# Designing a minibinder for a Lactococcus ArsC/Spx/MgsR family protein

The target is an ArsC/Spx/MgsR family protein from Lactococcus.

Target sequence: MITLISAKNNASVQKMKNWFIFYGLEFQEVNISSTPQDLKREQVIQMVGLCEEGFSDILSTRKRLPEHLEYWMAAFEDMSFNQAVSLIVDNPCVLCTPIAFDERRIQVGFNIDDMRKFIPDVHRKIVMKDKVTALRKLKIS

Starting binder: SISMEEFIRDIRKVFRAFLRRNGPAAATERDAKILFIELAIQNGLTVGQIDEWWKVYEKEFRREYQ

The two are predicted to dock like this:
């Protein structure tokens, strides 16, 4: 099951949703702008484990943060792993959005070429050449 | 606190035990990273230690299993 970390008023989030819908791929949404938001510790741990550069791959560098979060983020590398996960779960606004992941792969930010990793392997080469025909084959297989 | 050398010795043992249970085809970098993070949590490593020590272990892992 694909998990999509989303936020309100985000054009890249909508592009990623539209891409999954186009390819007929199901996903569960975690909207970090909603109240209550439902980001779990296990999801943060899973994302960090899937990323090449760990936490730095999922943390936003472009968002304006409240002053107290800026203080804690300045000391982020000195936190224990569990403290870092807790900070993110309690303050999900520090994450990049969108992020899509499952048990095997992760994509941070929308990139149409990189999204191909979510297409089942049996149809991967076909999608590279004929996306419309390949989409029908993925839905049958 | 644990040194990088001690931690890397421990992750070698943990991964070899994992392979004994799951067979040599389970020698993937993904599974090695999962076990590395689990062991890092158990030893209270910081974010910075995990980033630095993983890069050292990842090189060793690739030489041995690729």
């Amino acid at each position: 099951m694909i998990t999509l970390i989303s936020a309100k008023n985000n054009a890249s989030v909508q592009k990623m949703k539209n891409w999954f819908i186009f390819y007929g791929l199901e996903f569960q949404e975690v909207n970090i702008s909603s109240t209550p938001q439902d980001l779990k510790r296990e999801q943060v741990i899973q994302m960090v484990g899937l990323c090449e550069e760990g936490f730095s791959d999922i943390l936003s560098t472009r968002k304006r943060l409240p002053e107290h979060l800026e203080y804690w983020m300045a000391a982020f590398e000195d936190m224990s792993f569990n403290q870092a996960v807790s900070l993110i779960v309690d303050n999900p606004c520090v994450l990049c959005t969108p992020i899509a992941f499952d048990e095997r792969r992760i994509q941070v930010g929308f990139n149409i070429d990189d999204m191909r990793k979510f297409i089942p392997d049996v149809h991967r080469k076909i999608v590279m050449k004929d996306k419309v025909t390949a989409l029908r084959k993925l839905k049958i297989s | 606190s644990i040194s990088m050398e001690e931690f890397i010795r421990d992750i070698r043992k943990v991964f070899r035990a994992f392979l004994r249970r799951n067979g040599p085809a389970a020698a993937t970098e993904r599974d090695a990273k999962i076990l590395f993070i689990e062991l890092a949590i158990q030893n209270g490593l910081t974010v910075g230690q995990i980033d630095e020590w993983w890069k050292v272990y990842e090189k060793e892992f690739r030489r041995e299993y690729q």

All structures and binding outcomes here are computed predictions, and none has been measured in the laboratory.

## Helix 2 and the start of helix 3

What does K33I+L45I, in the binder's second helix and the following loop, do to the starting design? It is predicted to impair binding severely. Originally, Lys33 hydrogen-bonds to the backbone of target Cys51, and Leu45 makes a backbone hydrogen bond with target Phe81. The mutant cannot be placed reliably. Isoleucine cannot replace lysine's side-chain bond, though either mutation could be responsible.

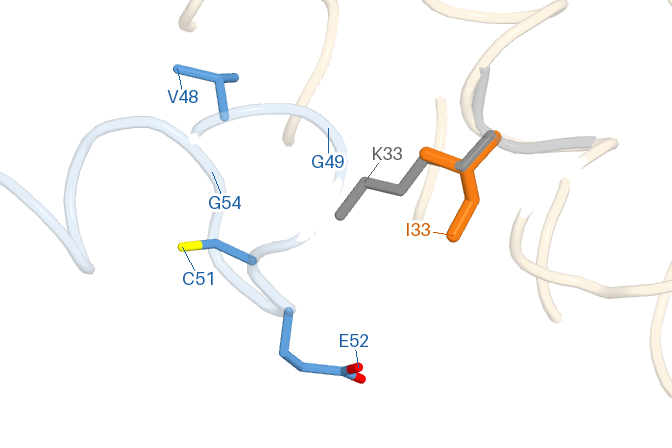
K33I on the starting pose near target Val48, Gly49 and Cys51, with the old side chain gray, the new one orange and target residues blue. In every panel, a dashed line is a polar contact in that particular model; a bond that most other predictions lack is treated as absent in the text.

How does R16E+G48R, in helices 1 and 3, fare? The model finds it far more likely to bind. Position 16 has no lasting target contact before or after. Arg48 keeps glycine's backbone bond to target Glu77, lies against that residue and adds salt bridges to Glu77 and Asp78. This charge pairing probably drives the gain. The mutant becomes the parent, the best design so far, on which further mutations are made.

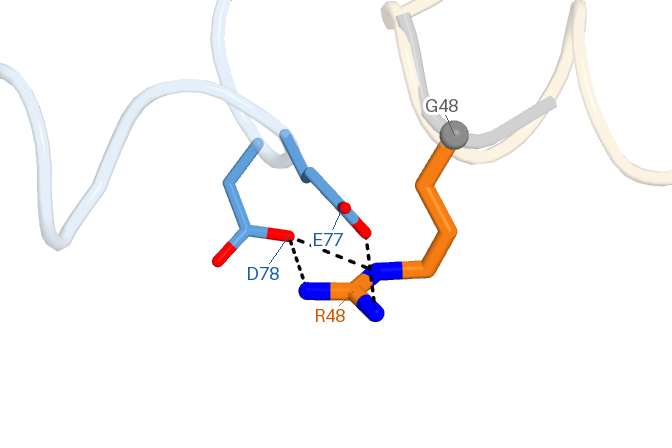
G48R beside target Glu77 and Asp78.

What follows from I37A+V47K, in helices 2 and 3? Predicted binding is much weaker. The parent's Ile37 rests on target Phe81, while its Val47 nestles against target Phe55, Phe76 and Glu77. The mutant has no dependable pose, perhaps from lost hydrophobic contact, a charge pushed among aromatic rings, or both.

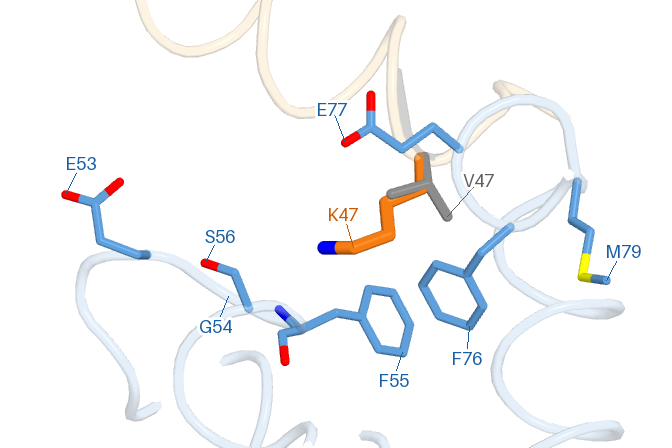
V47K on the parent's pose near target Phe55, Phe76 and Glu77.

## Along helix 3 and its neighbors

Does E58R, farther along helix 3, make a difference? Predicted binding is essentially unchanged, so the parent stays. Glu58 has no persistent contact, whereas Arg58 forms salt bridges with target Glu52 and Glu53 and a hydrogen bond to the Glu52 backbone. Binder Lys33 also gains backbone partners. Exposed salt bridges may barely repay the cost of displacing water.

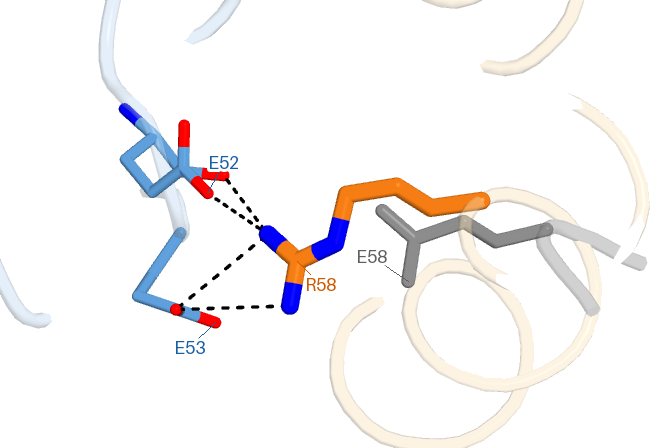
E58R beside target Glu52 and Glu53.

What about I37F+R48E? This mutant is far less likely to bind, by the model, and its placement is uncertain. Glu48 would face the negative charges of target Glu77 and Asp78, which arginine complements. The larger Phe37 might also crowd target Phe81, and the effects cannot be separated.

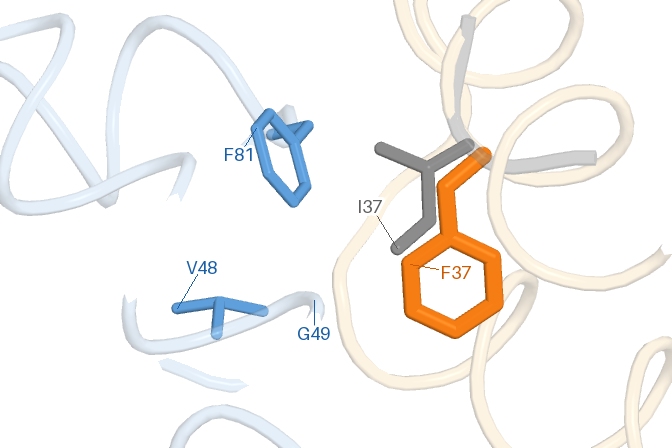
I37F on the parent's pose near target Val48, Gly49 and Phe81.

How does K33E+I50M, in helices 2 and 3, compare with the parent? It is predicted to bind more weakly. Lys33's hydrogen bonds to the backbone of target Cys51 and Glu52 disappear, and Glu33 merely leans on target Gly49. Met50 retains isoleucine's contact with target Phe81. Glutamate cannot donate bonds to backbone carbonyls, making it the likelier cause, though methionine may contribute.

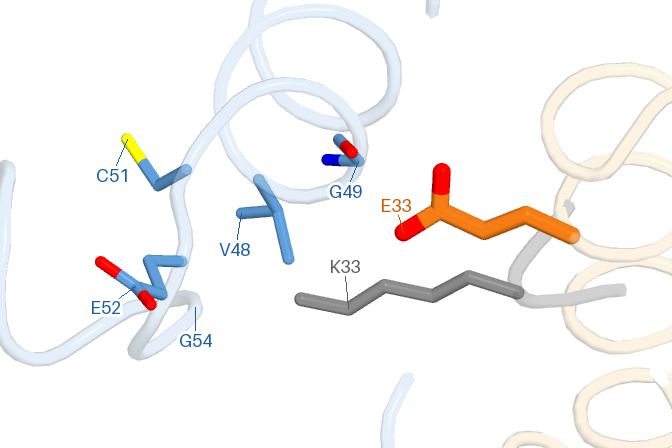
K33E near target Gly49, Cys51 and Glu52.

What happens with G44A+R48T, on either side of the loop? Predicted binding drops sharply, and the model settles on no pose. The parent's Gly44 only grazes target Ser80, but alanine may restrict the loop's shape. Threonine at 48 also lacks the charge and reach for arginine's salt bridges.

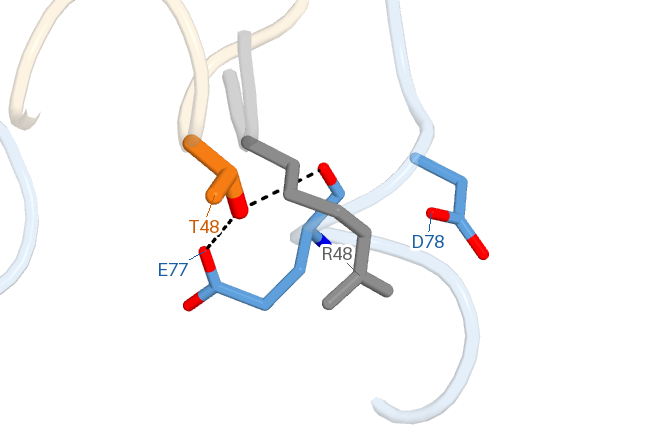
R48T with target Glu77 and Asp78.

And R48H on its own? It is predicted to impair binding. His48 keeps the backbone bond and side-chain contact with target Glu77, but the salt bridges to Glu77 and Asp78 vanish. Histidine is shorter and mostly neutral, so this single mutation suggests that arginine's charge and reach matter.

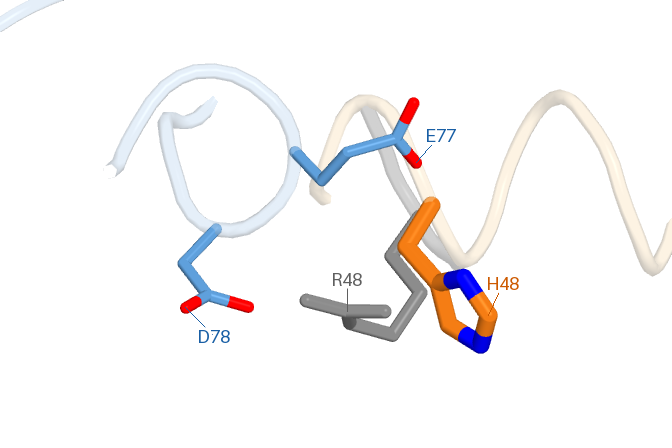
R48H with target Glu77 and Asp78.

What does K33E+T46D, in helix 2 and the loop, do? The model rates it much less likely to bind and finds no convincing pose. Beyond removing Lys33's hydrogen-bond donor, it replaces Thr46, which lies against target Asp78 and Met79. An aspartate there could be repelled by Asp78.

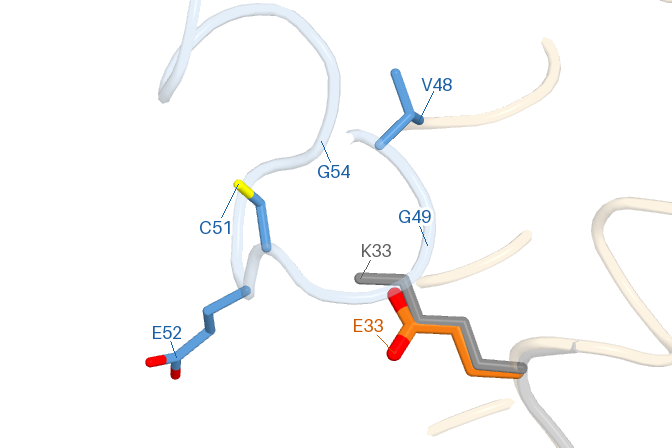
K33E on the parent's pose near target Gly49, Cys51 and Glu52.

## The loop and its flanking helices

What is the effect of I34K, in helix 2? It is predicted to improve binding and becomes the parent. Neither Ile34 nor Lys34 holds a contact with the target, so contacts do not explain the gain. Extra positive charge near an acidic site is one possibility.

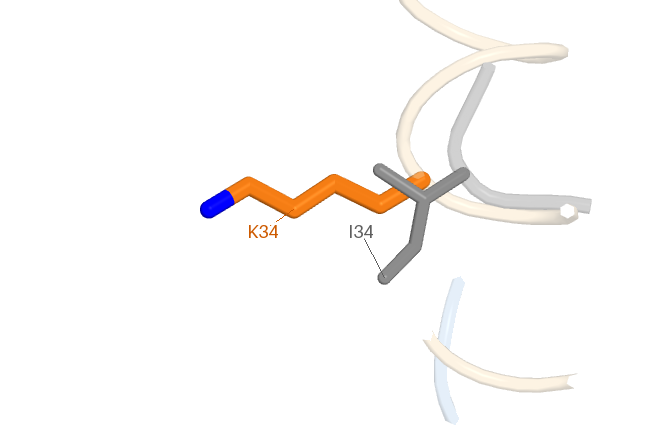
I34K, with no target residue near enough to be drawn.

How does V47W, at the start of helix 3, fare? It is predicted to bind far more weakly. Val47 fits against target Phe55, Phe76 and Glu77 and makes a backbone bond with Met79. With tryptophan, no reliable pose emerges. The large ring probably overfills this pocket, despite suiting its hydrophobic character.

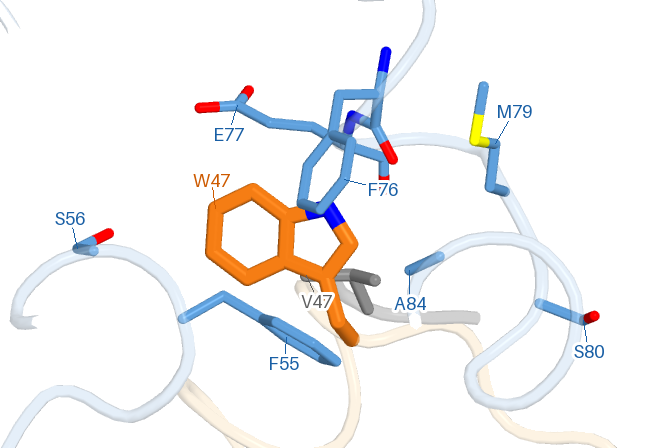
V47W among target Phe55, Phe76, Glu77 and Met79.

What comes of L45I+R48Y? Predicted binding suffers greatly. Ile45 of the binder preserves the backbone bond to target Phe81, and Tyr48 still bonds to and rests against target Glu77. Neutral tyrosine forms no salt bridges, however, which fits the histidine result. Branching at position 45 may add its own cost.

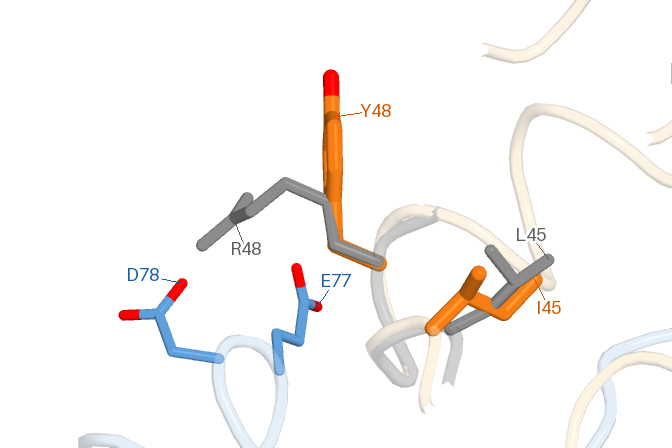
The L45I+R48Y mutant, with target Glu77 and Asp78.

How about L45F+D51K, in the loop and helix 3? It is less likely to bind, by the model. Phe45 keeps the backbone bond to target Phe81, and position 51 trades a faint contact with target Glu53 for one with Glu77. Lysine gains no salt bridge, and the contacts leave the decline unexplained.

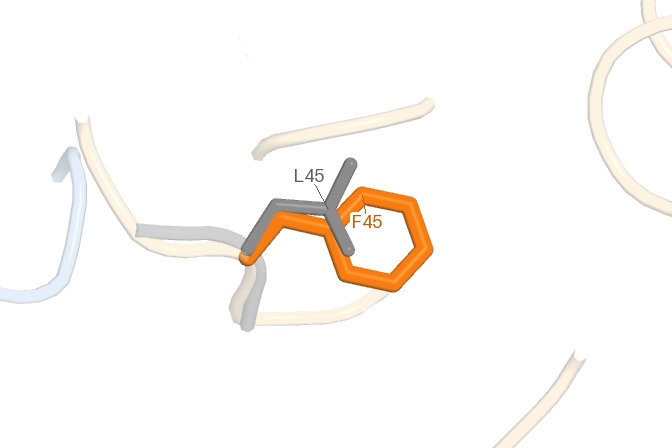
L45F, with no target residue near enough to be drawn.

What does T46V+R48Y do? It is predicted to impair binding heavily. Val46 touches target Asp78 and Met79 as threonine does, while Tyr48 again forfeits the salt bridges. Binder Asp51 now sits near the like charge of target Glu77, and new bonds from binder Lys33 to the target's Glu52 and Glu53 backbone do not compensate. Losing arginine is the common thread, though valine's share is unknown.

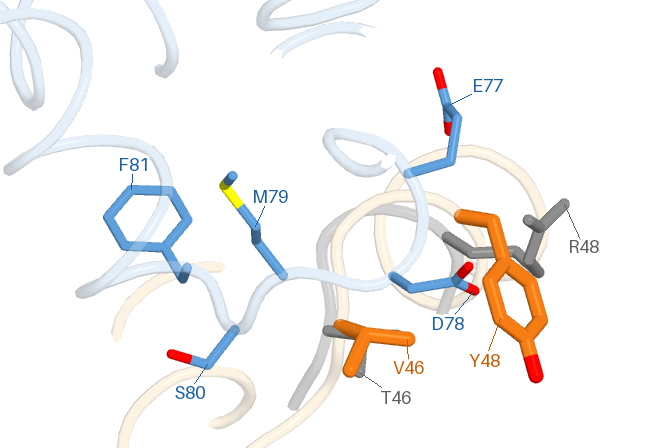
T46V+R48Y near target Glu77, Asp78 and Met79.

What happens with L45Y alone? The mutant is predicted to bind more weakly. Its backbone bond to target Phe81 persists, so contacts offer no explanation. Since Phe45 also appears in a weaker mutant, aromatic rings may fit the binder's own loop less well than leucine.

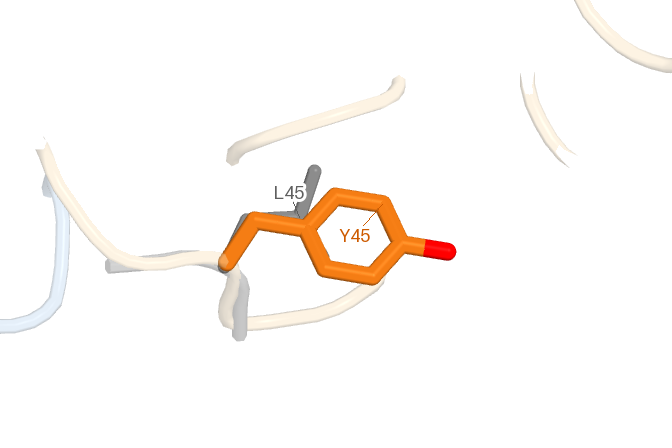
L45Y, with no target residue near enough to be drawn.

## The first turns of helix 3

How does I50V+D51N compare? It is predicted to bind more tightly and becomes the parent. The smaller Val50 still meets target Phe81, and Asn51 brushes target Glu77 where aspartate brushed Glu53. Binder Lys33 gains a bond to the target's Gly49 backbone, while Arg48 loses its bridge to Glu77 but keeps Asp78. Removing a negative charge among glutamates plausibly helps, but neither mutation is tested alone.

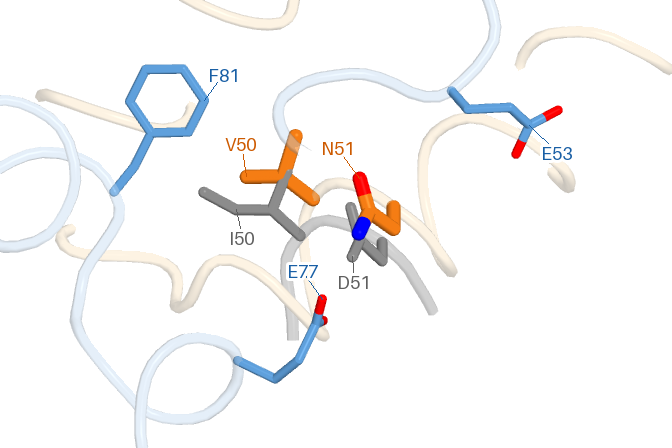
I50V+D51N near target Glu53, Glu77 and Phe81.

What results from I37E+V47Y? The mutant is far less likely to bind, by the model, which cannot position it with confidence. Glu37 puts a charge where isoleucine covers target Phe81. Tyr47, like tryptophan, is probably too bulky for the pocket by target Phe55 and Phe76.

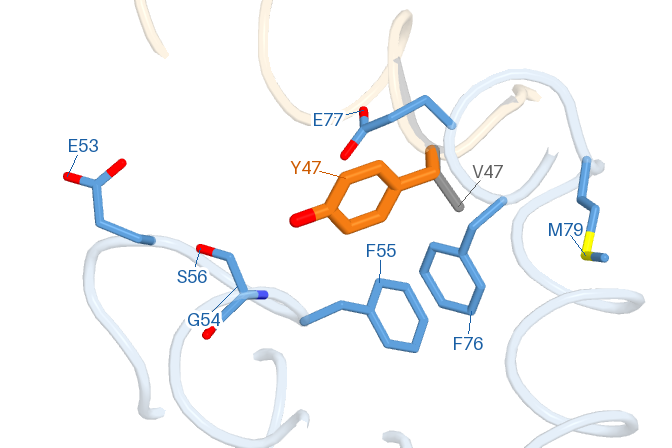
V47Y on the parent's pose near target Phe55, Phe76 and Glu77.

And V47I, which adds a single carbon? It is predicted to impair binding. Ile47 keeps valine's contacts, reaches target Phe81 and Ala84, and adds a backbone bond with Glu77. Binder Arg48 even regains its bridge to Glu77. The added contacts do not account for the outcome, but may reflect crowding in a tight pocket.

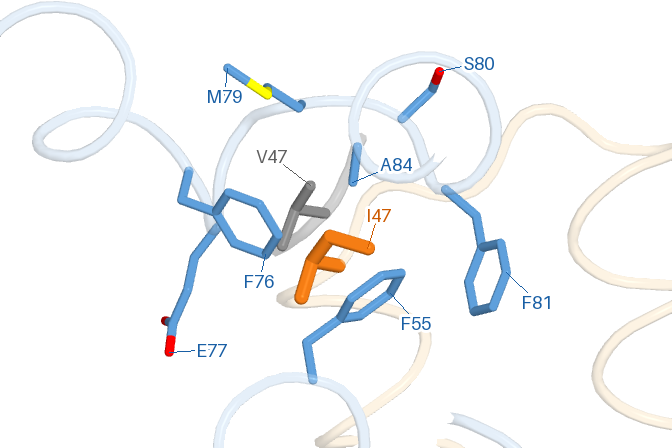
V47I among target Phe55, Phe76, Phe81 and Ala84.

What does T46A+N51S change? Predicted binding stays about level, and the parent is kept. Ala46 touches target Asp78 but no longer Met79, and Ser51 gives up asparagine's glancing contact with target Glu77. These contacts appear dispensable, unless the two mutations offset each other.

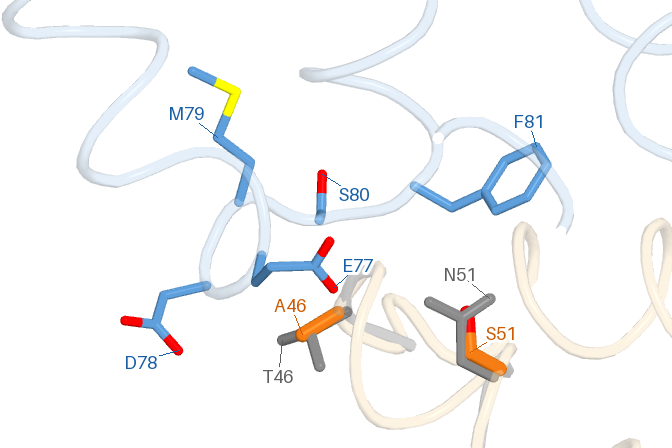
T46A+N51S near target Glu77, Asp78 and Met79.

## What this target wants

The best design carries R16E+I34K+G48R+I50V+D51N. It has a confidently modelled interface and is predicted to bind far more tightly than the starting design.

Final binder: SISMEEFIRDIRKVFEAFLRRNGPAAATERDAKKLFIELAIQNGLTVRQVNEWWKVYEKEFRREYQ

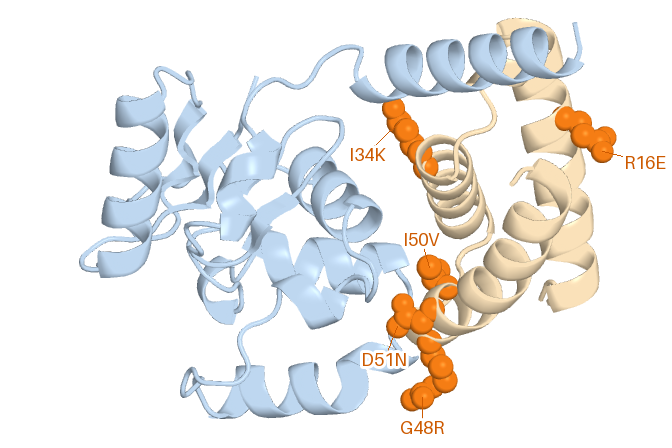
The final complex, with the target pale blue, the binder pale orange and the mutated side chains as orange spheres.

The predictions favor a compact hydrophobic center. Binder Val47 suits the pocket by target Phe55 and Phe76, where even isoleucine does worse, while binder Ile37, Ile41 and Val50 gather around target Phe81. Backbone bonds from binder Leu45, Val47 and Arg48 to target Phe81, Met79 and Glu77, respectively, hold the loop and helix 3 alongside.

Around that center, the predictions favor arginine at binder position 48, paired with target Asp78, and lysine at 33, bonding to the target backbone at Gly49 and Cys51. Lysine at 34 helps without direct contact, and small neutral residues appear acceptable at 46 and 51.

They disfavor larger side chains at binder position 47, aromatic rings at 45 and any tested replacement of Arg48. Acidic residues at 33, 37, 46 or 48 also look unfavorable, though each is tested only alongside another mutation. Extra contacts alone do not guarantee better predicted binding, as E58R and V47I show.